Mutating a nanobody against Katanobacteria acylphosphatase

The target is acylphosphatase from Katanobacteria: MKCVKCIVSGKVQGVGFRWSVKHEADTLKIKGYAENLSDGSVEILACGDNGNIEKIMEWLNKGGPMFAKIGNVRLHEVSLDQMPDTFETR

The starting nanobody, numbered sequentially rather than by an antibody scheme: QVQLQESGGGLVQPGGSLRLSCAASGTIFAKNVMGWYRQAPGKERELVASISSSLLAIYAESVEGRFTISRDNVKNTLYLQMNSLKPEDTAMYYCRDWPTRSWGQGTQVTVSS

Predicted starting complex, target first:
Amino acid sequence: MKCVKCIVSGKVQGVGFRWSVKHEADTLKIKGYAENLSDGSVEILACGDNGNIEKIMEWLNKGGPMFAKIGNVRLHEVSLDQMPDTFETR
Amino acid sequence: QVQLQESGGGLVQPGGSLRLSCAASGTIFAKNVMGWYRQAPGKERELVASISSSLLAIYAESVEGRFTISRDNVKNTLYLQMNSLKPEDTAMYYCRDWPTRSWGQGTQVTVSS
């Protein structure tokens, strides 16, 4: 069980990106959120099995959903006191 | 059978640079997401950077702006250019082929005065 926080920039707001991330996360049993930030980027918190975290990162590396245009992704590992139970769009 | 061979590690002073290479065989390198990971003593292996066939890169926040991942699909070689090295970058660095989940044997990077 591992948690990462990702900041995804590009054309990623207003194009269904957060819902696409939720769909991938639900399939991979990943919990957390995808949240629009004021600078136009999306923050993703992803908590799950290490192999499944790598799978969702591979999906992002390949461009994510067809309608989004990912420009940059950066991430760091996080430690949480309380694990999320669901994956939410925010 | 996938074979990954890292090279280019060494001892370097803070602020210095190194370029790591990973030669790959036994895989469809040009289509794969490839990554560099590192493991410092007593810590778990962590992603440093990954790059897709379309050259979209993901970076750990701790190395963004200092490290550059790249690939040469003719030579089936993955690279990591490491600039402005810090003591906290000291680790064994591993190449990973994501589809096959294969690892190389690692190359040591030590940043010390």

All structures and outcomes here come from computation, and none has been measured in an experiment.

1. Where does the design with I51->L and S52->N stand relative to the template, the best design so far, in binding the target? Far behind, by prediction, so the starting nanobody remains the template. In its CDR2, I51 only grazes target N61, while S52 rests against N61 and hydrogen-bonds to its backbone. The mutant has no reliably modelled complex, and this pair alone cannot show which mutation is responsible.

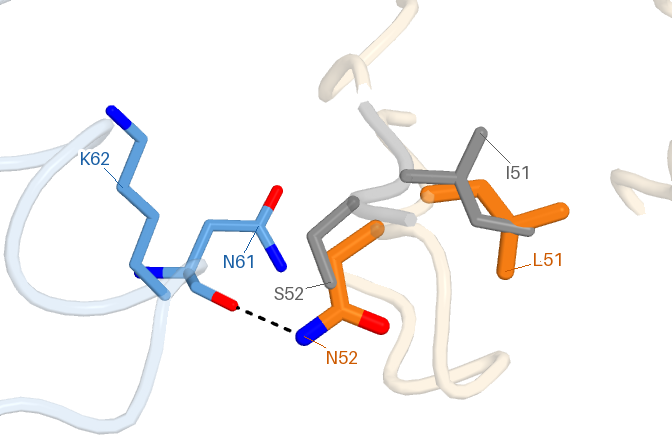
I51->L and S52->N near target N61 and K62, with old side chains in gray, new ones in orange and target residues in blue. In every panel, a dashed line is a polar contact in that particular model; the text goes by what most predictions agree on, which may be fewer bonds.

2. How would you rate L56->K as a change to the nanobody's binding? Very harmful, the prediction says. L56 in CDR2 lies against target N61 and I70. Lysine keeps the backbone hydrogen bond to N61 and adds a bond to the backbone of I70, but gives up the packing. Elsewhere, binder E61 gains contact with target L75, while binder V33 loses its contact with N61, and binder S52 and Y59 lose their bonds to the backbones of target N61 and V73. The cost may thus be spread across the interface.

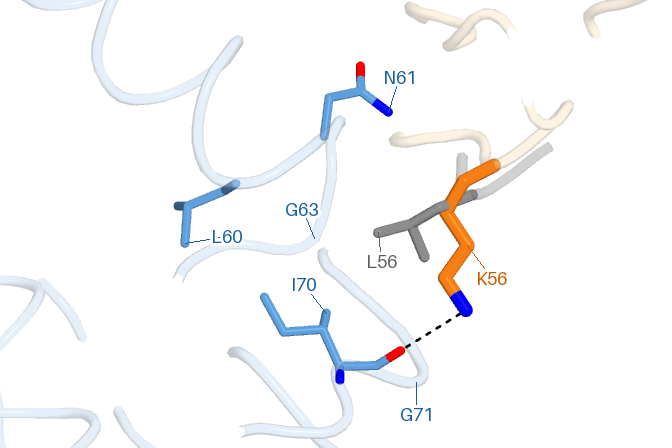
L56->K with target L60, N61, G63, I70 and G71.

3. Does V33->Y do anything to binding at all? Yes, it is predicted to weaken it greatly. V33 in CDR1 sits against the target's helical residues E58, N61 and K62. With tyrosine, no dependable binding mode emerges, perhaps because the ring is too large for a space that suits valine.

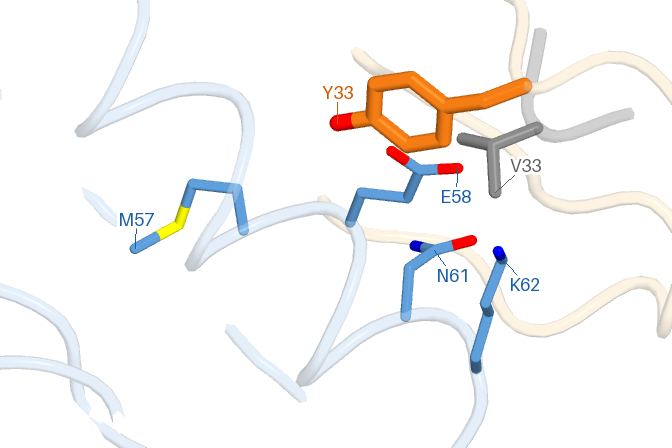
V33->Y with target M57, E58, N61 and K62.

4. Good or bad for binding: S52->N alone? Very bad, as modelled. The small CDR2 serine fits against target N61 and bonds to its backbone, whereas the asparagine design cannot be placed with confidence. An amide can also form hydrogen bonds, but probably needs more room. This mutation is enough to cause a drop like that of design 1, leaving the effect of I51->L unknown.

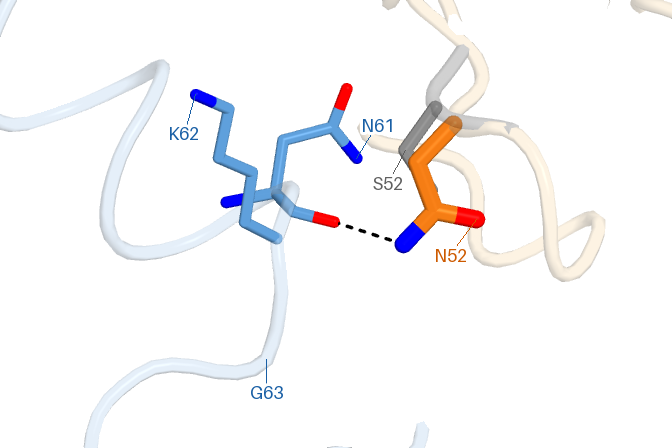
S52->N with target N61, K62 and G63.

5. Where does R96->I leave the nanobody relative to the template? Far behind in predicted binding. R96 in CDR3 leans on target E54 and forms a salt bridge with it. Isoleucine has neither the charge nor the reach for that pairing, which may be why no convincing complex appears.

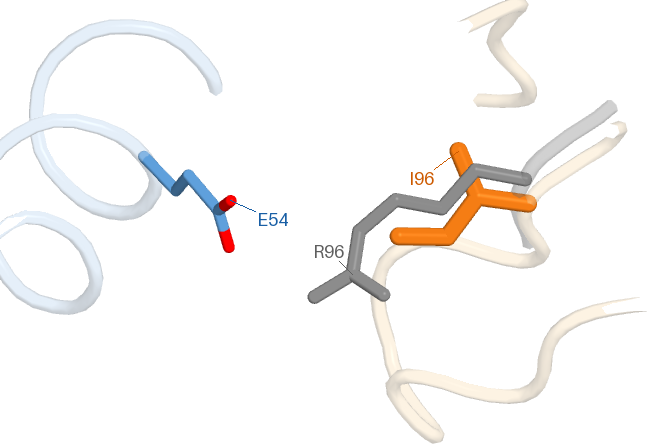
R96->I with target E54.

6. How does L56->I rate as a modification? Harmful by prediction, though less so than the earlier mutations. Like leucine, isoleucine at this CDR2 position touches target N61 and I70 and keeps the backbone hydrogen bond to N61. The contacts do not explain the loss.

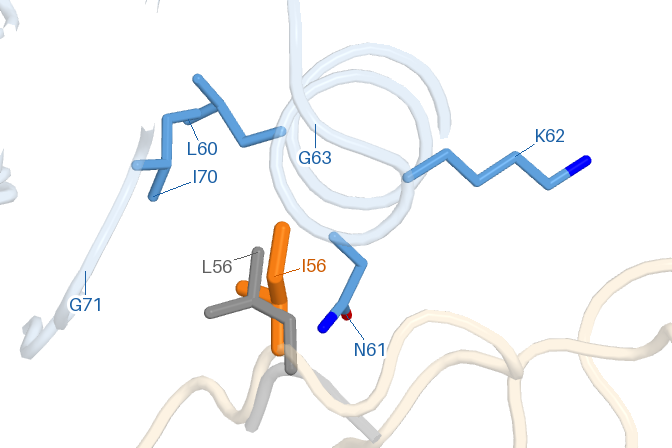
L56->I amid target residues including L60, N61 and I70.

7. Do L56->K and W98->F together do anything to binding? Yes, they are predicted to strengthen it, and this design becomes the template. In CDR3, F98 keeps tryptophan's contacts with target E54 and E58 but no longer reaches M57. Binder K56 retains only its backbone bond to target N61. Binder S52 also loses its bond to the N61 backbone, and binder I58 its contact with target L75. Since design 2 differs only in having W98, phenylalanine makes the difference when K56 is present. The smaller ring may sit more comfortably on the helix, although the contacts themselves show no gain.

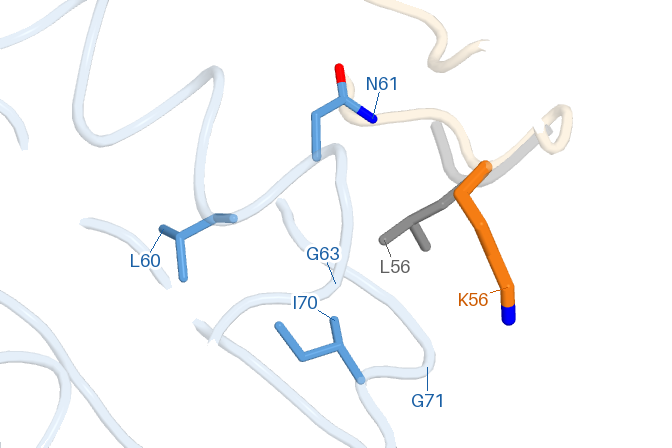
L56->K with target L60, N61, G63, I70 and G71.

8. Good or bad for binding: R96->N with F98->Y? Bad, by a wide computed margin. In the template's CDR3, R96 pairs with target E54, and F98 lies on E54 and E58. The mutations remove a positive charge and add a hydroxyl beside this acidic patch, and the nanobody's position becomes uncertain. Losing the salt bridge is a plausible cause, as in design 5, but tyrosine may contribute.

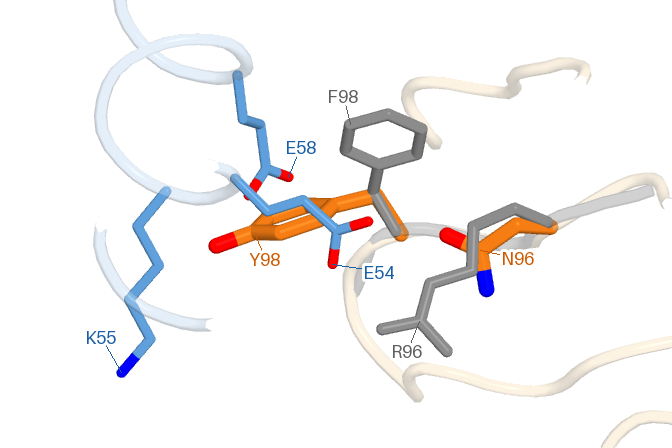
R96->N and F98->Y, overlaid on the template's pose, with target E54, K55 and E58.

9. Where does a design with F98->W and R101->G stand against the template? Far behind, according to the prediction. Both mutations fall in CDR3, where F98 touches target E54 and E58 and R101 sits near the similarly charged target K55. Glycine should relieve that repulsion, yet no trustworthy complex results. The design also restores the K56 and W98 combination of design 2, so either mutation could be at fault.

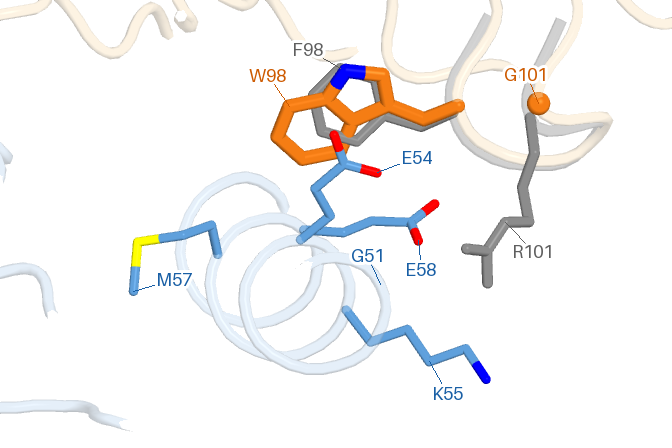
F98->W and R101->G with target G51, E54, K55, M57 and E58.

10. How would you rate S50->N with S52->G? Strongly harmful to predicted binding. Both CDR2 serines meet target N61, S50 through a hydrogen bond and S52 through close contact. The mutant has no well-defined placement. Enlarging one side chain and removing the other may spoil the fit around N61, though their effects cannot be separated.

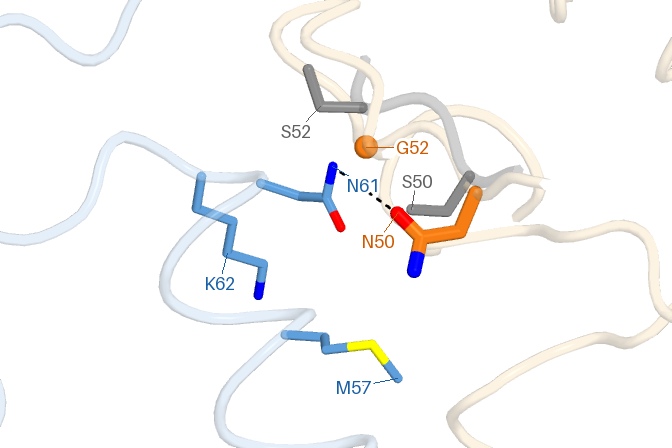
S50->N and S52->G with target M57, N61 and K62.

11. Does R101->T do anything to binding at all? Yes, it weakens it sharply in the model. Threonine removes the positive charge that this CDR3 residue holds near target K55, which looks helpful on paper, but the nanobody no longer settles into a reliable position. The contacts do not explain why arginine is preferred.

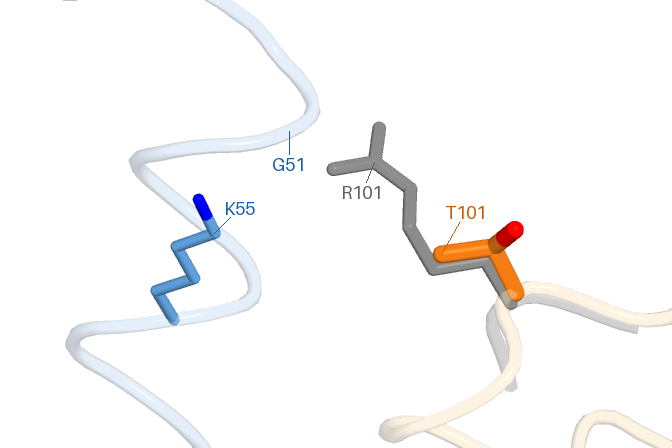
R101->T with target G51 and K55.

12. Good or bad for binding: S50->D with F98->Y? Very bad, by prediction. Binder S50 hydrogen-bonds to target N61, and binder F98 covers E54 and E58; the mutant complex is too uncertain to read. Aspartate brings a negative charge toward an acidic helix, which could be costly. However, F98->Y also appears in design 8, and neither design isolates it.

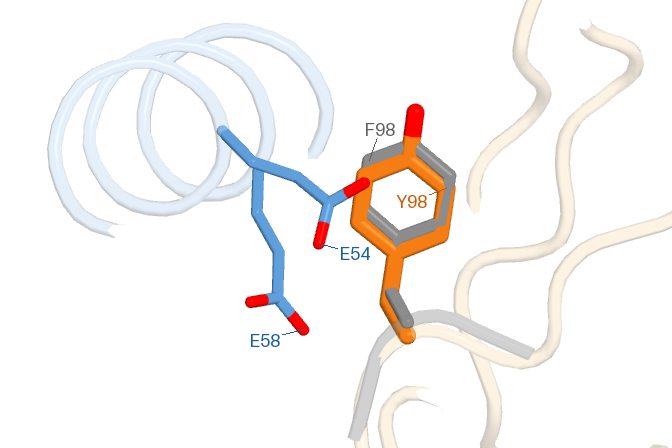
F98->Y, overlaid on the template's pose, with target E54 and E58.

13. Where do S50->K and F98->L put the nanobody relative to the template? Far behind in computed binding. A long lysine replaces the serine that bonds to target N61, and leucine replaces the flat ring against target E54 and E58. No credible arrangement is found. Crowding near N61, loss of the aromatic surface, or both could account for this.

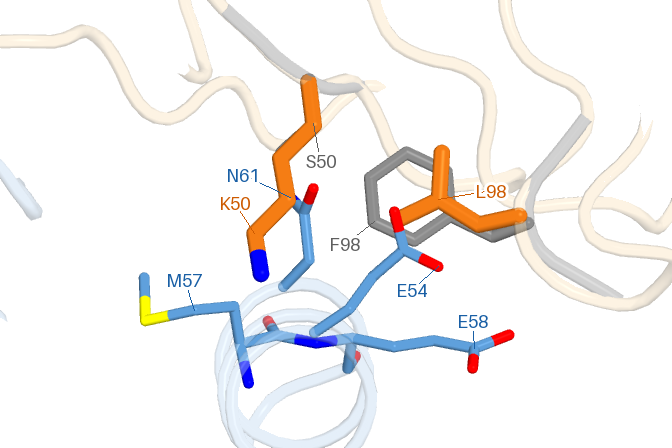
S50->K and F98->L, overlaid on the template's pose, with target E54, M57, E58 and N61.

14. How does I58->N rate as a modification? It is expected to be very harmful. I58 in CDR2 nestles between the target's helix and strand, touching M57, L60, N61 and V73. The asparagine design cannot be positioned reliably, probably because a polar amide is a poor partner for this largely hydrophobic patch.

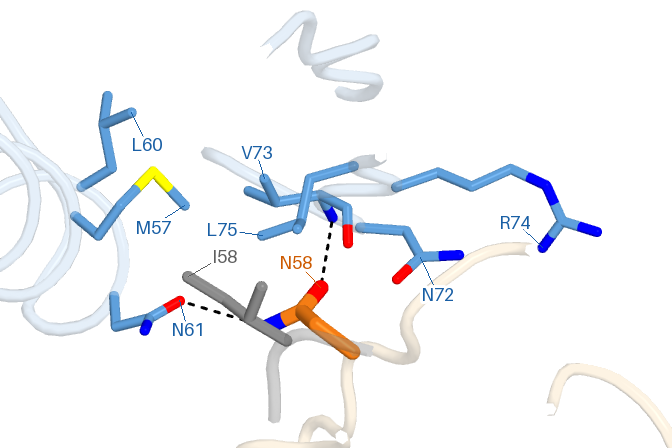
I58->N amid target residues including M57, L60, N61 and V73.

15. Do S52->E and R96->A do anything to binding? Yes, predicted binding falls steeply. Glutamate puts a long, charged side chain where binder S52 meets target N61, and alanine removes the salt bridge from binder R96 to target E54. The model offers no clear complex. Both positions have already proved sensitive to single mutations, so both may contribute.

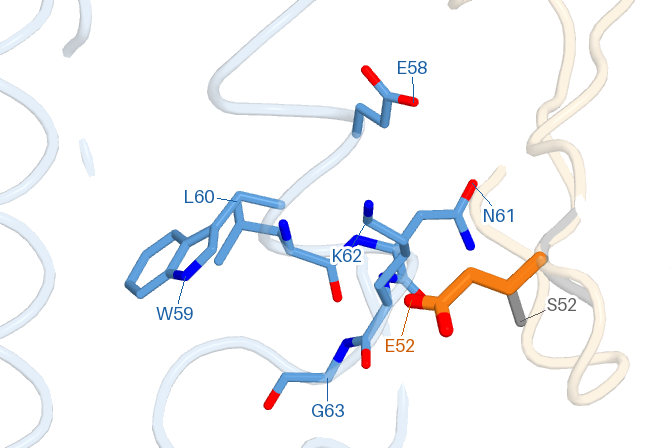
S52->E, overlaid on the template's pose, with target residues E58 through G63.

16. Good or bad for binding: I58->F? Very bad, as computed. The CDR2 phenylalanine keeps isoleucine's contacts with target M57, L60, N61 and V73 and also reaches I70, while binder E61 loses its packing against target R74. Touching more of the patch need not mean fitting it better, and the ring may be too bulky. Together with design 14, this suggests that both size and hydrophobicity matter here.

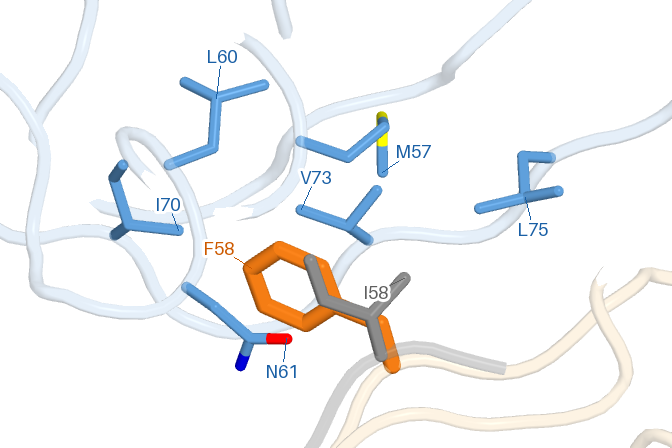
I58->F with target M57, L60, N61, I70, V73 and L75.

17. Where does the design with V33->I and Y59->F stand against the template? Far behind, the prediction says. V33 in CDR1 contacts target E58, N61 and K62, and Y59 in CDR2 pairs backbone to backbone with target V73 and L75. Both mutations are conservative, yet the binding mode becomes uncertain. Extra bulk at position 33 would fit with design 3, but a role for the lost tyrosine hydroxyl cannot be excluded.

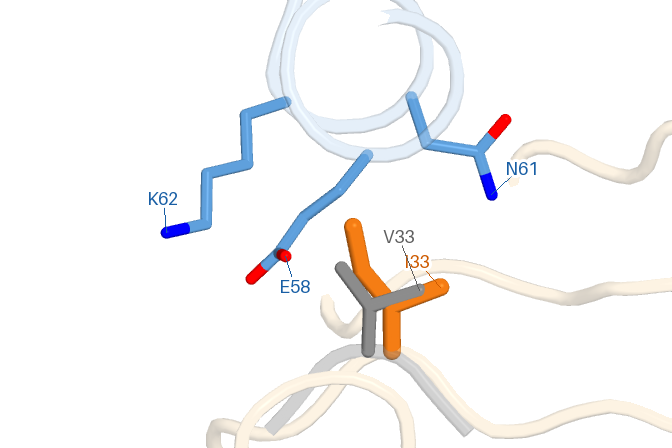
V33->I with target E58, N61 and K62.

18. How would you rate A57->T? Beneficial to predicted binding, and the mutation is kept. Alanine and threonine at this CDR2 position both only brush target N61 and V73, so direct contacts do not explain the gain. Threonine favors extended backbones and might steady the segment carrying binder I58 and Y59.

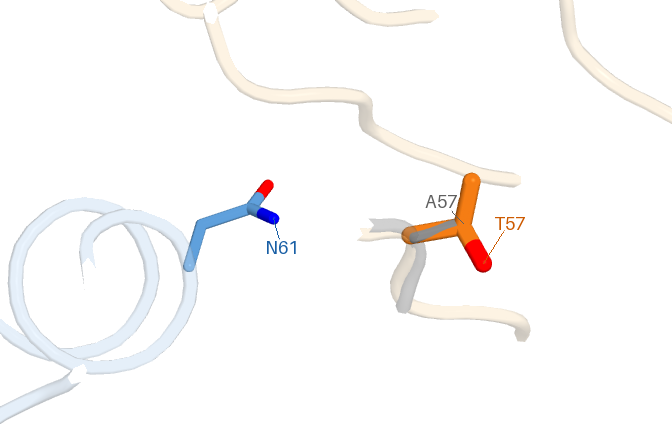
A57->T with target N61.

The best design overall carries L56->K, A57->T and W98->F. Its interface is modelled with confidence, and it is predicted to bind far better than the starting nanobody.

Its sequence: QVQLQESGGGLVQPGGSLRLSCAASGTIFAKNVMGWYRQAPGKERELVASISSSLKTIYAESVEGRFTISRDNVKNTLYLQMNSLKPEDTAMYYCRDFPTRSWGQGTQVTVSS

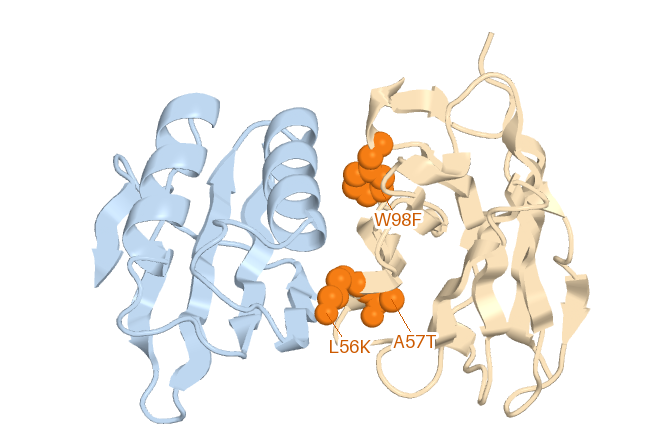
The whole final complex, with the target in pale blue, the binder in pale orange and the side chains changed by L56->K, A57->T and W98->F as orange spheres.

What does this target want from a binder? Around target N61, the predictions favor small side chains: valine at binder position 33, a hydrogen-bonding serine at 50 and a closely fitting serine at 52. The neighboring patch at target M57 and V73 prefers a medium-sized hydrophobic residue, isoleucine, at binder position 58. At acidic target E54, the favored arrangement is a salt bridge from binder R96, a hydrogen bond from framework Y37 and the ring of binder F98, which also covers target E58. Binder K56 is favored only in the company of F98, and threonine is preferred to alanine at 57.

Along the target's strand, the final model has binder Y59 and E61 bonding backbone to backbone with L75. Binder E61 and E64 also hydrogen-bond to target H76 and N72, respectively, and both touch target R74, although neither framework glutamate is tested by mutation.

The predictions argue against enlarging the binder's side chains at 33, 50 or 52, putting a polar or aromatic residue at 58, and removing the charge at 96. Tyrosine and leucine at 98 also appear only in poor designs, though the evidence against them, like that at 50, comes from paired mutations. They also favor keeping binder R101 despite its closeness to target K55, so an apparent charge clash is not reason enough to replace a residue.